# A minibinder against tartrate-resistant acid phosphatase type 5

The surface covered by the binder was made mostly of loops, with exposed aromatic side chains bordered by charged ones. It belonged to tartrate-resistant acid phosphatase type 5 from Parasitiformes, and the binder was a 92-residue, three-helix miniprotein.

Target sequence: MAAAVVPLLPTWLGAGVQALQTSSIRVSGPADNQSVRFLVFGDWGGLPFYPYTTRIQRNLAKTMAAVATIKNIDFVLSLGDNFYFKGVRNADDRRFKRTFEDVYHAASLQVPWLILAGNHDHDGNVSAQIAYTKKSKRWYFPNYYYKKNYKIPGSDGTLDILMLDTVLLCGNTDPEDEESQPIPQKRNEALYNRQFRWINKQLAESTQVSVTARYILVAGHYPIYSACSHGTTKCLERDLVPLLQKYRVNAYLAGHDHDLQHIRPDTENWTVEYFISGCTNFINPSLIHRRSLPRNSLKFAWASVFSYGGFAYMEAATDSMAITFYDSTGKILHENVMKPR

Starting binder: MDFRFFFLFLFYKFVDAYFGDDDDDDDDDDGLSEEERKEERKERKKYEKLFMKFMKKQAKKFGGLKSFDEFFRYFFRVLFQFFSFFEDFERR

A model of the two together, with the target as the first chain:
Amino acid sequence: MAAAVVPLLPTWLGAGVQALQTSSIRVSGPADNQSVRFLVFGDWGGLPFYPYTTRIQRNLAKTMAAVATIKNIDFVLSLGDNFYFKGVRNADDRRFKRTFEDVYHAASLQVPWLILAGNHDHDGNVSAQIAYTKKSKRWYFPNYYYKKNYKIPGSDGTLDILMLDTVLLCGNTDPEDEESQPIPQKRNEALYNRQFRWINKQLAESTQVSVTARYILVAGHYPIYSACSHGTTKCLERDLVPLLQKYRVNAYLAGHDHDLQHIRPDTENWTVEYFISGCTNFINPSLIHRRSLPRNSLKFAWASVFSYGGFAYMEAATDSMAITFYDSTGKILHENVMKPR
Amino acid sequence: MDFRFFFLFLFYKFVDAYFGDDDDDDDDDDGLSEEERKEERKERKKYEKLFMKFMKKQAKKFGGLKSFDEFFRYFFRVLFQFFSFFEDFERR
Repeated sequence: MAAAVVPLLPTWLGAGVQALQTSSIRVSGPADNQSVRFLVFGDWGGLPFYPYTTRIQRNLAKTMAAVATIKNIDFVLSLGDNFYFKGVRNADDRRFKRTFEDVYHAASLQVPWLILAGNHDHDGNVSAQIAYTKKSKRWYFPNYYYKKNYKIPGSDGTLDILMLDTVLLCGNTDPEDEESQPIPQKRNEALYNRQFRWINKQLAESTQVSVTARYILVAGHYPIYSACSHGTTKCLERDLVPLLQKYRVNAYLAGHDHDLQHIRPDTENWTVEYFISGCTNFINPSLIHRRSLPRNSLKFAWASVFSYGGFAYMEAATDSMAITFYDSTGKILHENVMKPR
Repeated sequence: MDFRFFFLFLFYKFVDAYFGDDDDDDDDDDGLSEEERKEERKERKKYEKLFMKFMKKQAKKFGGLKSFDEFFRYFFRVLFQFFSFFEDFERR
């Protein structure tokens, strides 16, 4: 039961690998003009009654703020399930203050938050969350799905991010969810086709020969692959994976399962990395769907009922893009480095 | 393994994770008076009691489970049903 208050414990087991596992919270951050830096997590949606937050959420927000300060982040990439369990009623809902603004109040988190909707947000009024964009300096949710790009300092290239609405794409993907949920069991084919055409168009635009993105990320609430309780989303695996490979997308980012995961299927041409960052409010250590994954593709999975969750930090620079998983004490749990497209 | 005992163990762990007070009260400058903070703590305790009562009634349903993975899937389904039920009640 490590009540590690703030211990930075380098373990000299090998050539500096254990030093990389110490808390990386430090004062220096001289590289903020050489990269795009951001936090990645979803499923932070608190509780639907007083105090509208969980202790996990509040504790992790402090560690997020510390990492955000040390890294000098540019934005937060949020992966949906913003307000448990039925979203918000309207743009004046007190949940925006109680579950979001008051929790993530630290100065280092007063950056843009790129928002997308999860299935619990769709149980309420997603258009109200979109409308909240006009009421907050940092809540950026301009549409159900949208694209952002960021110039990588010192490069002519960009980081392009597609923020998807996977609920509109796939409907309710959990057949054991109660029929009382307002999300339809089946997807709406017109909405599916409209978003899918948009995705294809945006990926094509990001990969034109004359103006090609250095990195492409695609984010949605539902995982494509997952070892945890929700498992693989067949709708996305069937229809979205071929596009990710065709356009050489670097990674797909998701929440929904309440853990941290890194999945890398073995492919012949282009390897897409898959990450889950969803243990910011609830923690689920199940790996019941591990056997449904492509062979040897599960590189990392973590959730601990003895912890207060974890989150991801990402940094895109000219020659590499890195992801780091942290636990609630700031300990590095896992790292991965991706090359440009 | 008797997953009823494991359920009760995790039940107490999750009570602290969901309803426990923050360890750092000095950073709780939320603009509330001391009277308002006291009322908020009392409200949290009310829902903690309801949560404990509901989860204890569910405990016997865990006796037939055969794996930790099955346990956690079922545990979270029950947990979310509880919170969704109280969200509907709070909304009306």

No binding was measured; every structure and outcome here came from a computational prediction. Each mutant was built on the running best and compared with it, and all edited positions were the binder's.

## The start of helix 3

The first edit was D to M at position 69. The aspartate had hydrogen-bonded to target S286 and the L287 backbone, and rested against L287 and I288. Predicted affinity decreased relative to the running best, and the edit was dropped. The mutant could not be placed with confidence, perhaps because methionine could not replace a short, polar side chain along this loop.

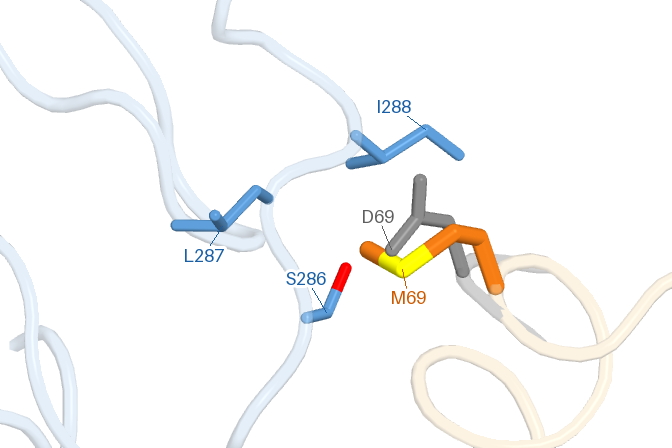
D to M at position 69, overlaid on the earlier pose near target S286, L287 and I288, with the old side chain gray, the new one orange and target residues blue. Each close-up shows one of several predicted models, with close polar atoms joined by dashes; some don't hold up in repeat predictions, and the text doesn't count them.

Next came R to F at position 73, where arginine had formed a salt bridge with target E176. The computed affinity roughly equaled that of the running best, which stayed in place. Phenylalanine lay against target S229 and I288 instead, suggesting that the salt bridge was replaceable.

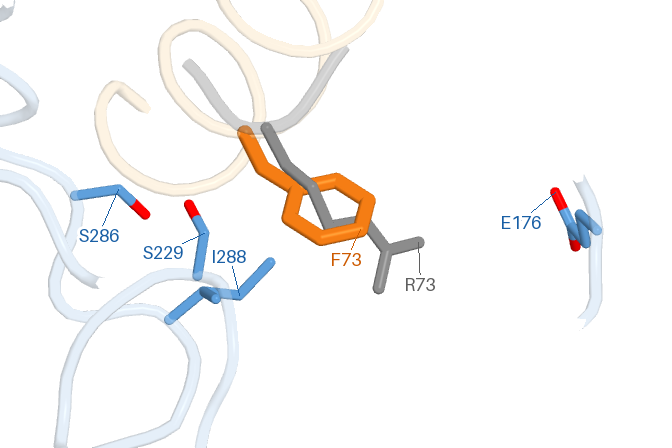
R to F at position 73, with target E176, S229, S286 and I288.

## Helix 1 and the aromatic patch

The edit L to V at position 10 shortened a side chain that had touched target V305. The modelled hold on the target was tighter, and this mutant became the running best. Valine made no lasting target contact, but binder L79 and F82 reached target F282 and F49, and binder D24 paired with target K62. The smaller residue may have let the binder settle differently.

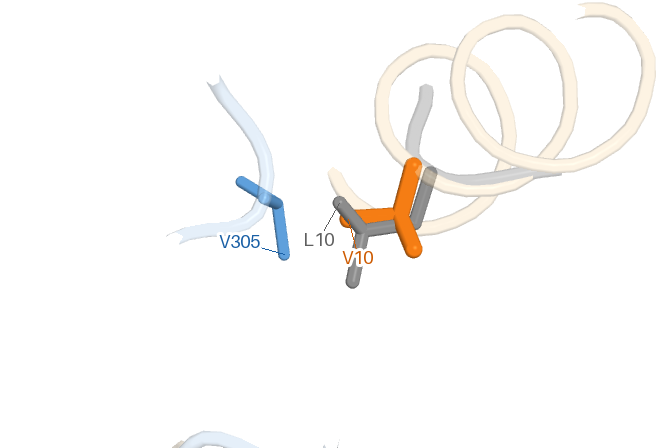
L to V at position 10, with target V305.

One mutant combined D to S at position 16, D to A at position 23 and F to H at position 83. Both aspartates had paired with target R55, while the phenylalanine sat among target L47, F49, F85 and F282. In the prediction, this looked like a large step backward, and it was discarded. No reliable pose emerged. Lost charge pairing or a polar ring in a greasy patch could have been responsible, but the edits were not separated.

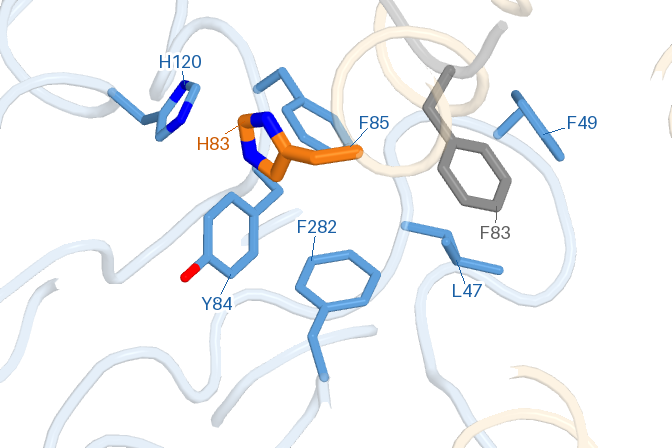
F to H at position 83, overlaid on the earlier pose near target L47, F49, F85 and F282.

The edit F to H at position 76 replaced a ring that had leaned on target F282, I283 and N284. The binder was now predicted to bind more readily, and the edit was carried forward. Histidine stayed against N284 and hydrogen-bonded to target H258, while binder D16 and Y18 gained hydrogen bonds to target Y308 and the I283 backbone. A ring able to hydrogen-bond probably suited this partly polar spot.

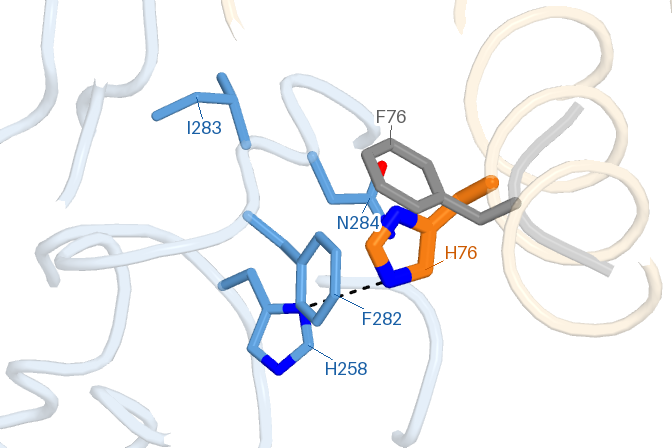
F to H at position 76, with target H258, F282, I283 and N284.

The next mutant paired G to T at position 20 with F to M at position 80. The glycine backbone had hydrogen-bonded to target R58, and the phenylalanine had touched target Y84, F85, H258 and F282. Following these edits, predicted binding was essentially unaltered, and neither was kept. Threonine only grazed R55 and R58, whereas methionine retained F85 and F282, which may have been enough.

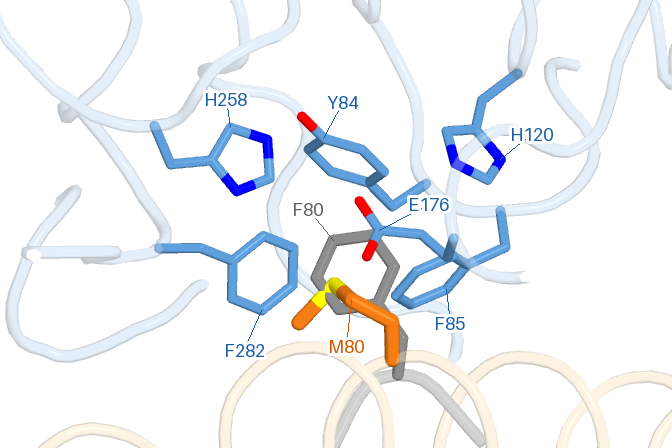
F to M at position 80, with target Y84, F85, H258 and F282.

## Helix 2 and the flanks of the interface

The edit E to D at position 40 shortened an acid lying against target Y50. Computed affinity about matched the running best, so glutamate stayed. Aspartate reached the same tyrosine, so the extra length seemed unnecessary.

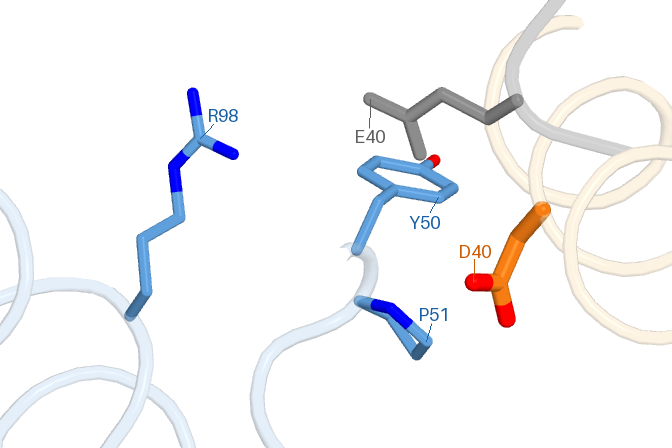
E to D at position 40, with target Y50, P51 and R98.

In helix 3, F to Q at position 72 removed a ring nestled against target P285, S286 and V305. The expected affinity trailed far behind that of the running best, and the edit was rejected. The complex had no dependable pose. Polar, flexible glutamine was likely a poor cover for the proline and valine.

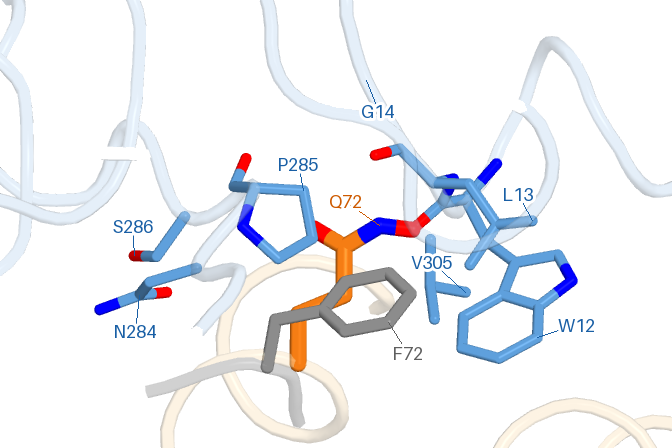
F to Q at position 72, with target N284, P285, S286 and V305.

In the acidic loop, D to N at position 23 neutralized a partner of target R55. The modelled hold was neither appreciably tighter nor looser, and the running best stood. Asparagine had no persistent contact, so this salt bridge appeared dispensable, perhaps because binder D16 also paired with R55.

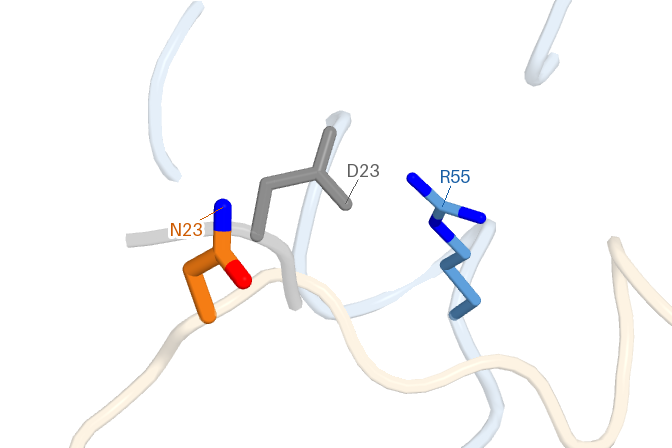
D to N at position 23, with target R55.

Another mutant carried D to Q at position 69, F to S at position 82 and E to S at position 90. D69 had held target residues 286 to 288 and paired with R290, F82 no longer had a regular partner, and E90 had touched target F49. The modelled mutant looked like a major step backward and was set aside. S90 still met F49 and S82 remained unengaged, but Q69 lost the loop. That echoed the methionine result at position 69, although the other edits could have contributed.

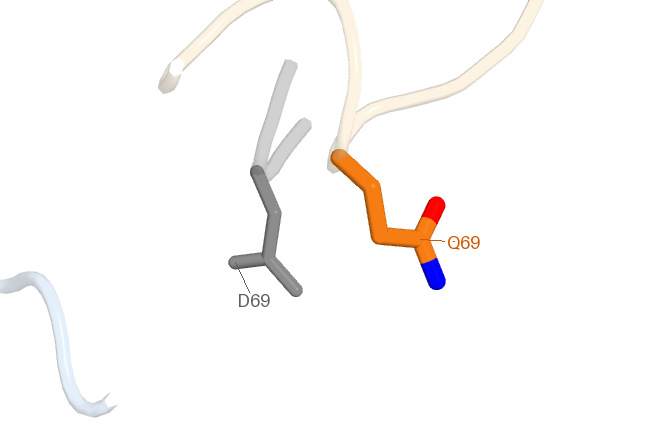
D to Q at position 69, with the old binder overlaid on the new pose and no target residue near enough to draw.

The edit D to W at position 24 changed a loop residue that by then had no consistent target contact. The binder was predicted to bind much as before, and the edit was not retained. Tryptophan found no partner either, so its bulk apparently added nothing.

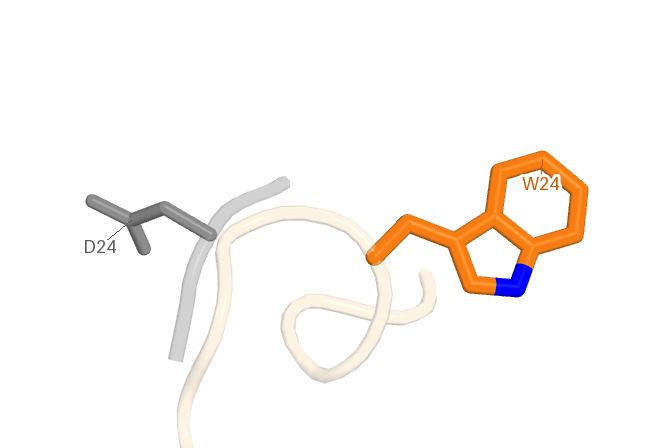
D to W at position 24, with the old binder overlaid on the new pose and no target residue near enough to draw.

## Along helix 3 and across the binding face

The edit R to K at position 77 was tested with F to M at position 80. Arginine had paired with target E176, and phenylalanine had occupied the aromatic cluster around target F85 and F282. Following these edits, predicted binding was enhanced, and both were carried forward. Lysine paired with target D177, while methionine touched F85, E178 and F282. Keeping a positive charge by the acidic stretch and a nonpolar chain by the rings was plausibly favorable, but neither edit was tested alone.

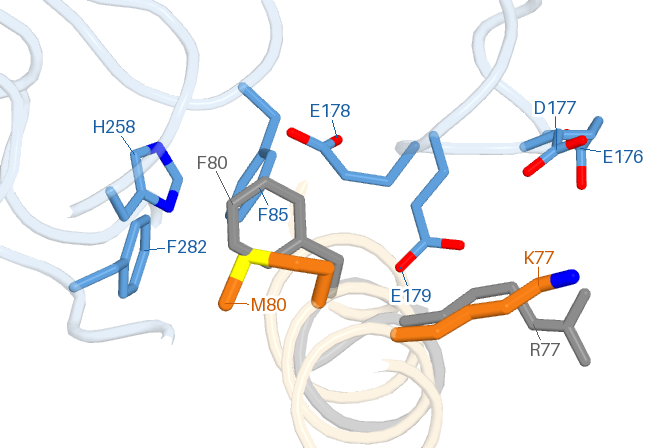
R to K at position 77 and F to M at position 80, with target F85, E176, D177, E178 and F282.

Then came Y to F at position 47, R to A at position 73 and E to V at position 90. Tyrosine had rested on target F49, arginine had touched I288 and paired with E179, and glutamate had touched P48 and F49. Computed affinity increased, making this the running best. Binder F47 kept F49, A73 kept I288, and V90 made no stable contact. The pose shifted, adding salt bridges from binder D22 and E40 to target R55 and R98. That repositioning may explain the gain, which could not be assigned to one edit.

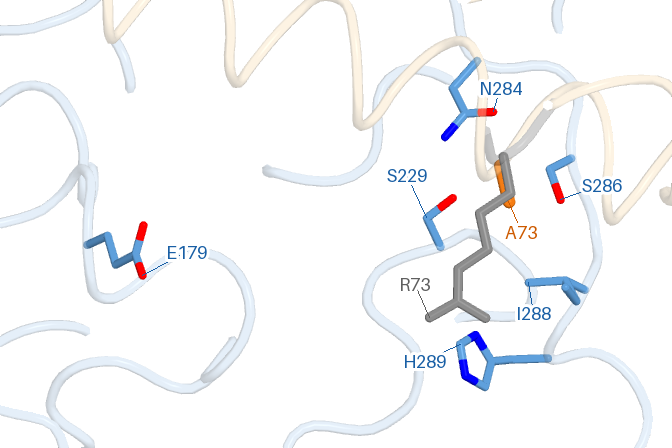
R to A at position 73, with target E179, S229, S286 and I288.

A further mutant combined K to T at position 13, G to T at position 20 and F to A at position 86. Lysine had lain across target V305 and F306, glycine had bonded to R58, and phenylalanine had touched F49. The predicted affinity trailed that of the running best, so all three were dropped. T13 reached only F306, while T20 and A86 kept their partners. Smaller side chains at 13 and 86 may have covered less nonpolar surface, though no edit was isolated.

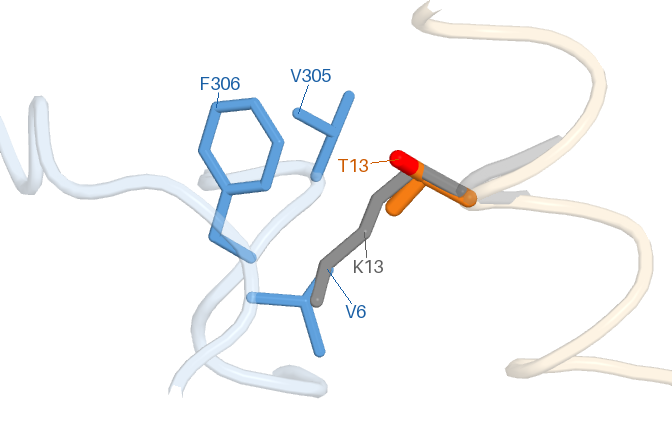
K to T at position 13, with target V305 and F306.

## The whole interface

The overall best design carried V10, F47, A73, H76, K77, M80 and V90. It had a confidently modelled interface and was predicted to bind far better than the start.

Final binder: MDFRFFFLFVFYKFVDAYFGDDDDDDDDDDGLSEEERKEERKERKKFEKLFMKFMKKQAKKFGGLKSFDEFFAYFHKVLMQFFSFFEDFVRR

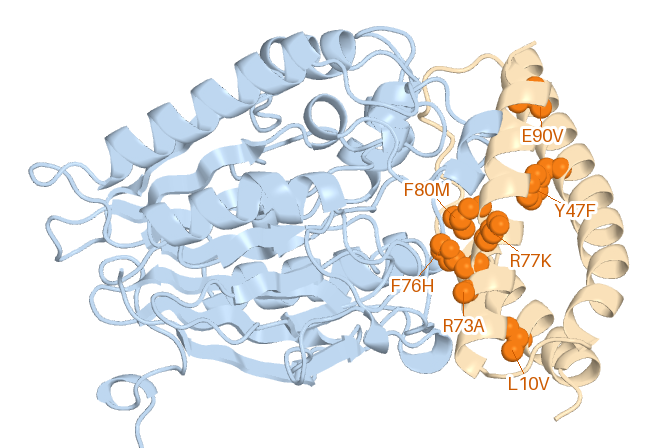
The final complex, with the target pale blue, the binder pale orange and side chains that differ from the start as orange spheres.

The predictions favored aspartate at binder position 69 along target residues 286 to 290, phenylalanine at 72 against P285, and histidine at 76 beside H258. The best model also covered target F49, F85 and F282 with nonpolar side chains at 19, 47, 80, 83 and 86. Its acids at 16, 22, 40 and 88 met target R55, R58, R98 and K86, and lysine at 77 faced the acidic stretch around E176.

The predictions favored a short side chain at 10 and did not require charge at 23, 24 or 73. They argued against methionine at 69 and glutamine at 72. On the weaker evidence of combined edits, they also discouraged glutamine at 69, removing the acid at 16, a polar ring at 83, and trimming 13 and 86.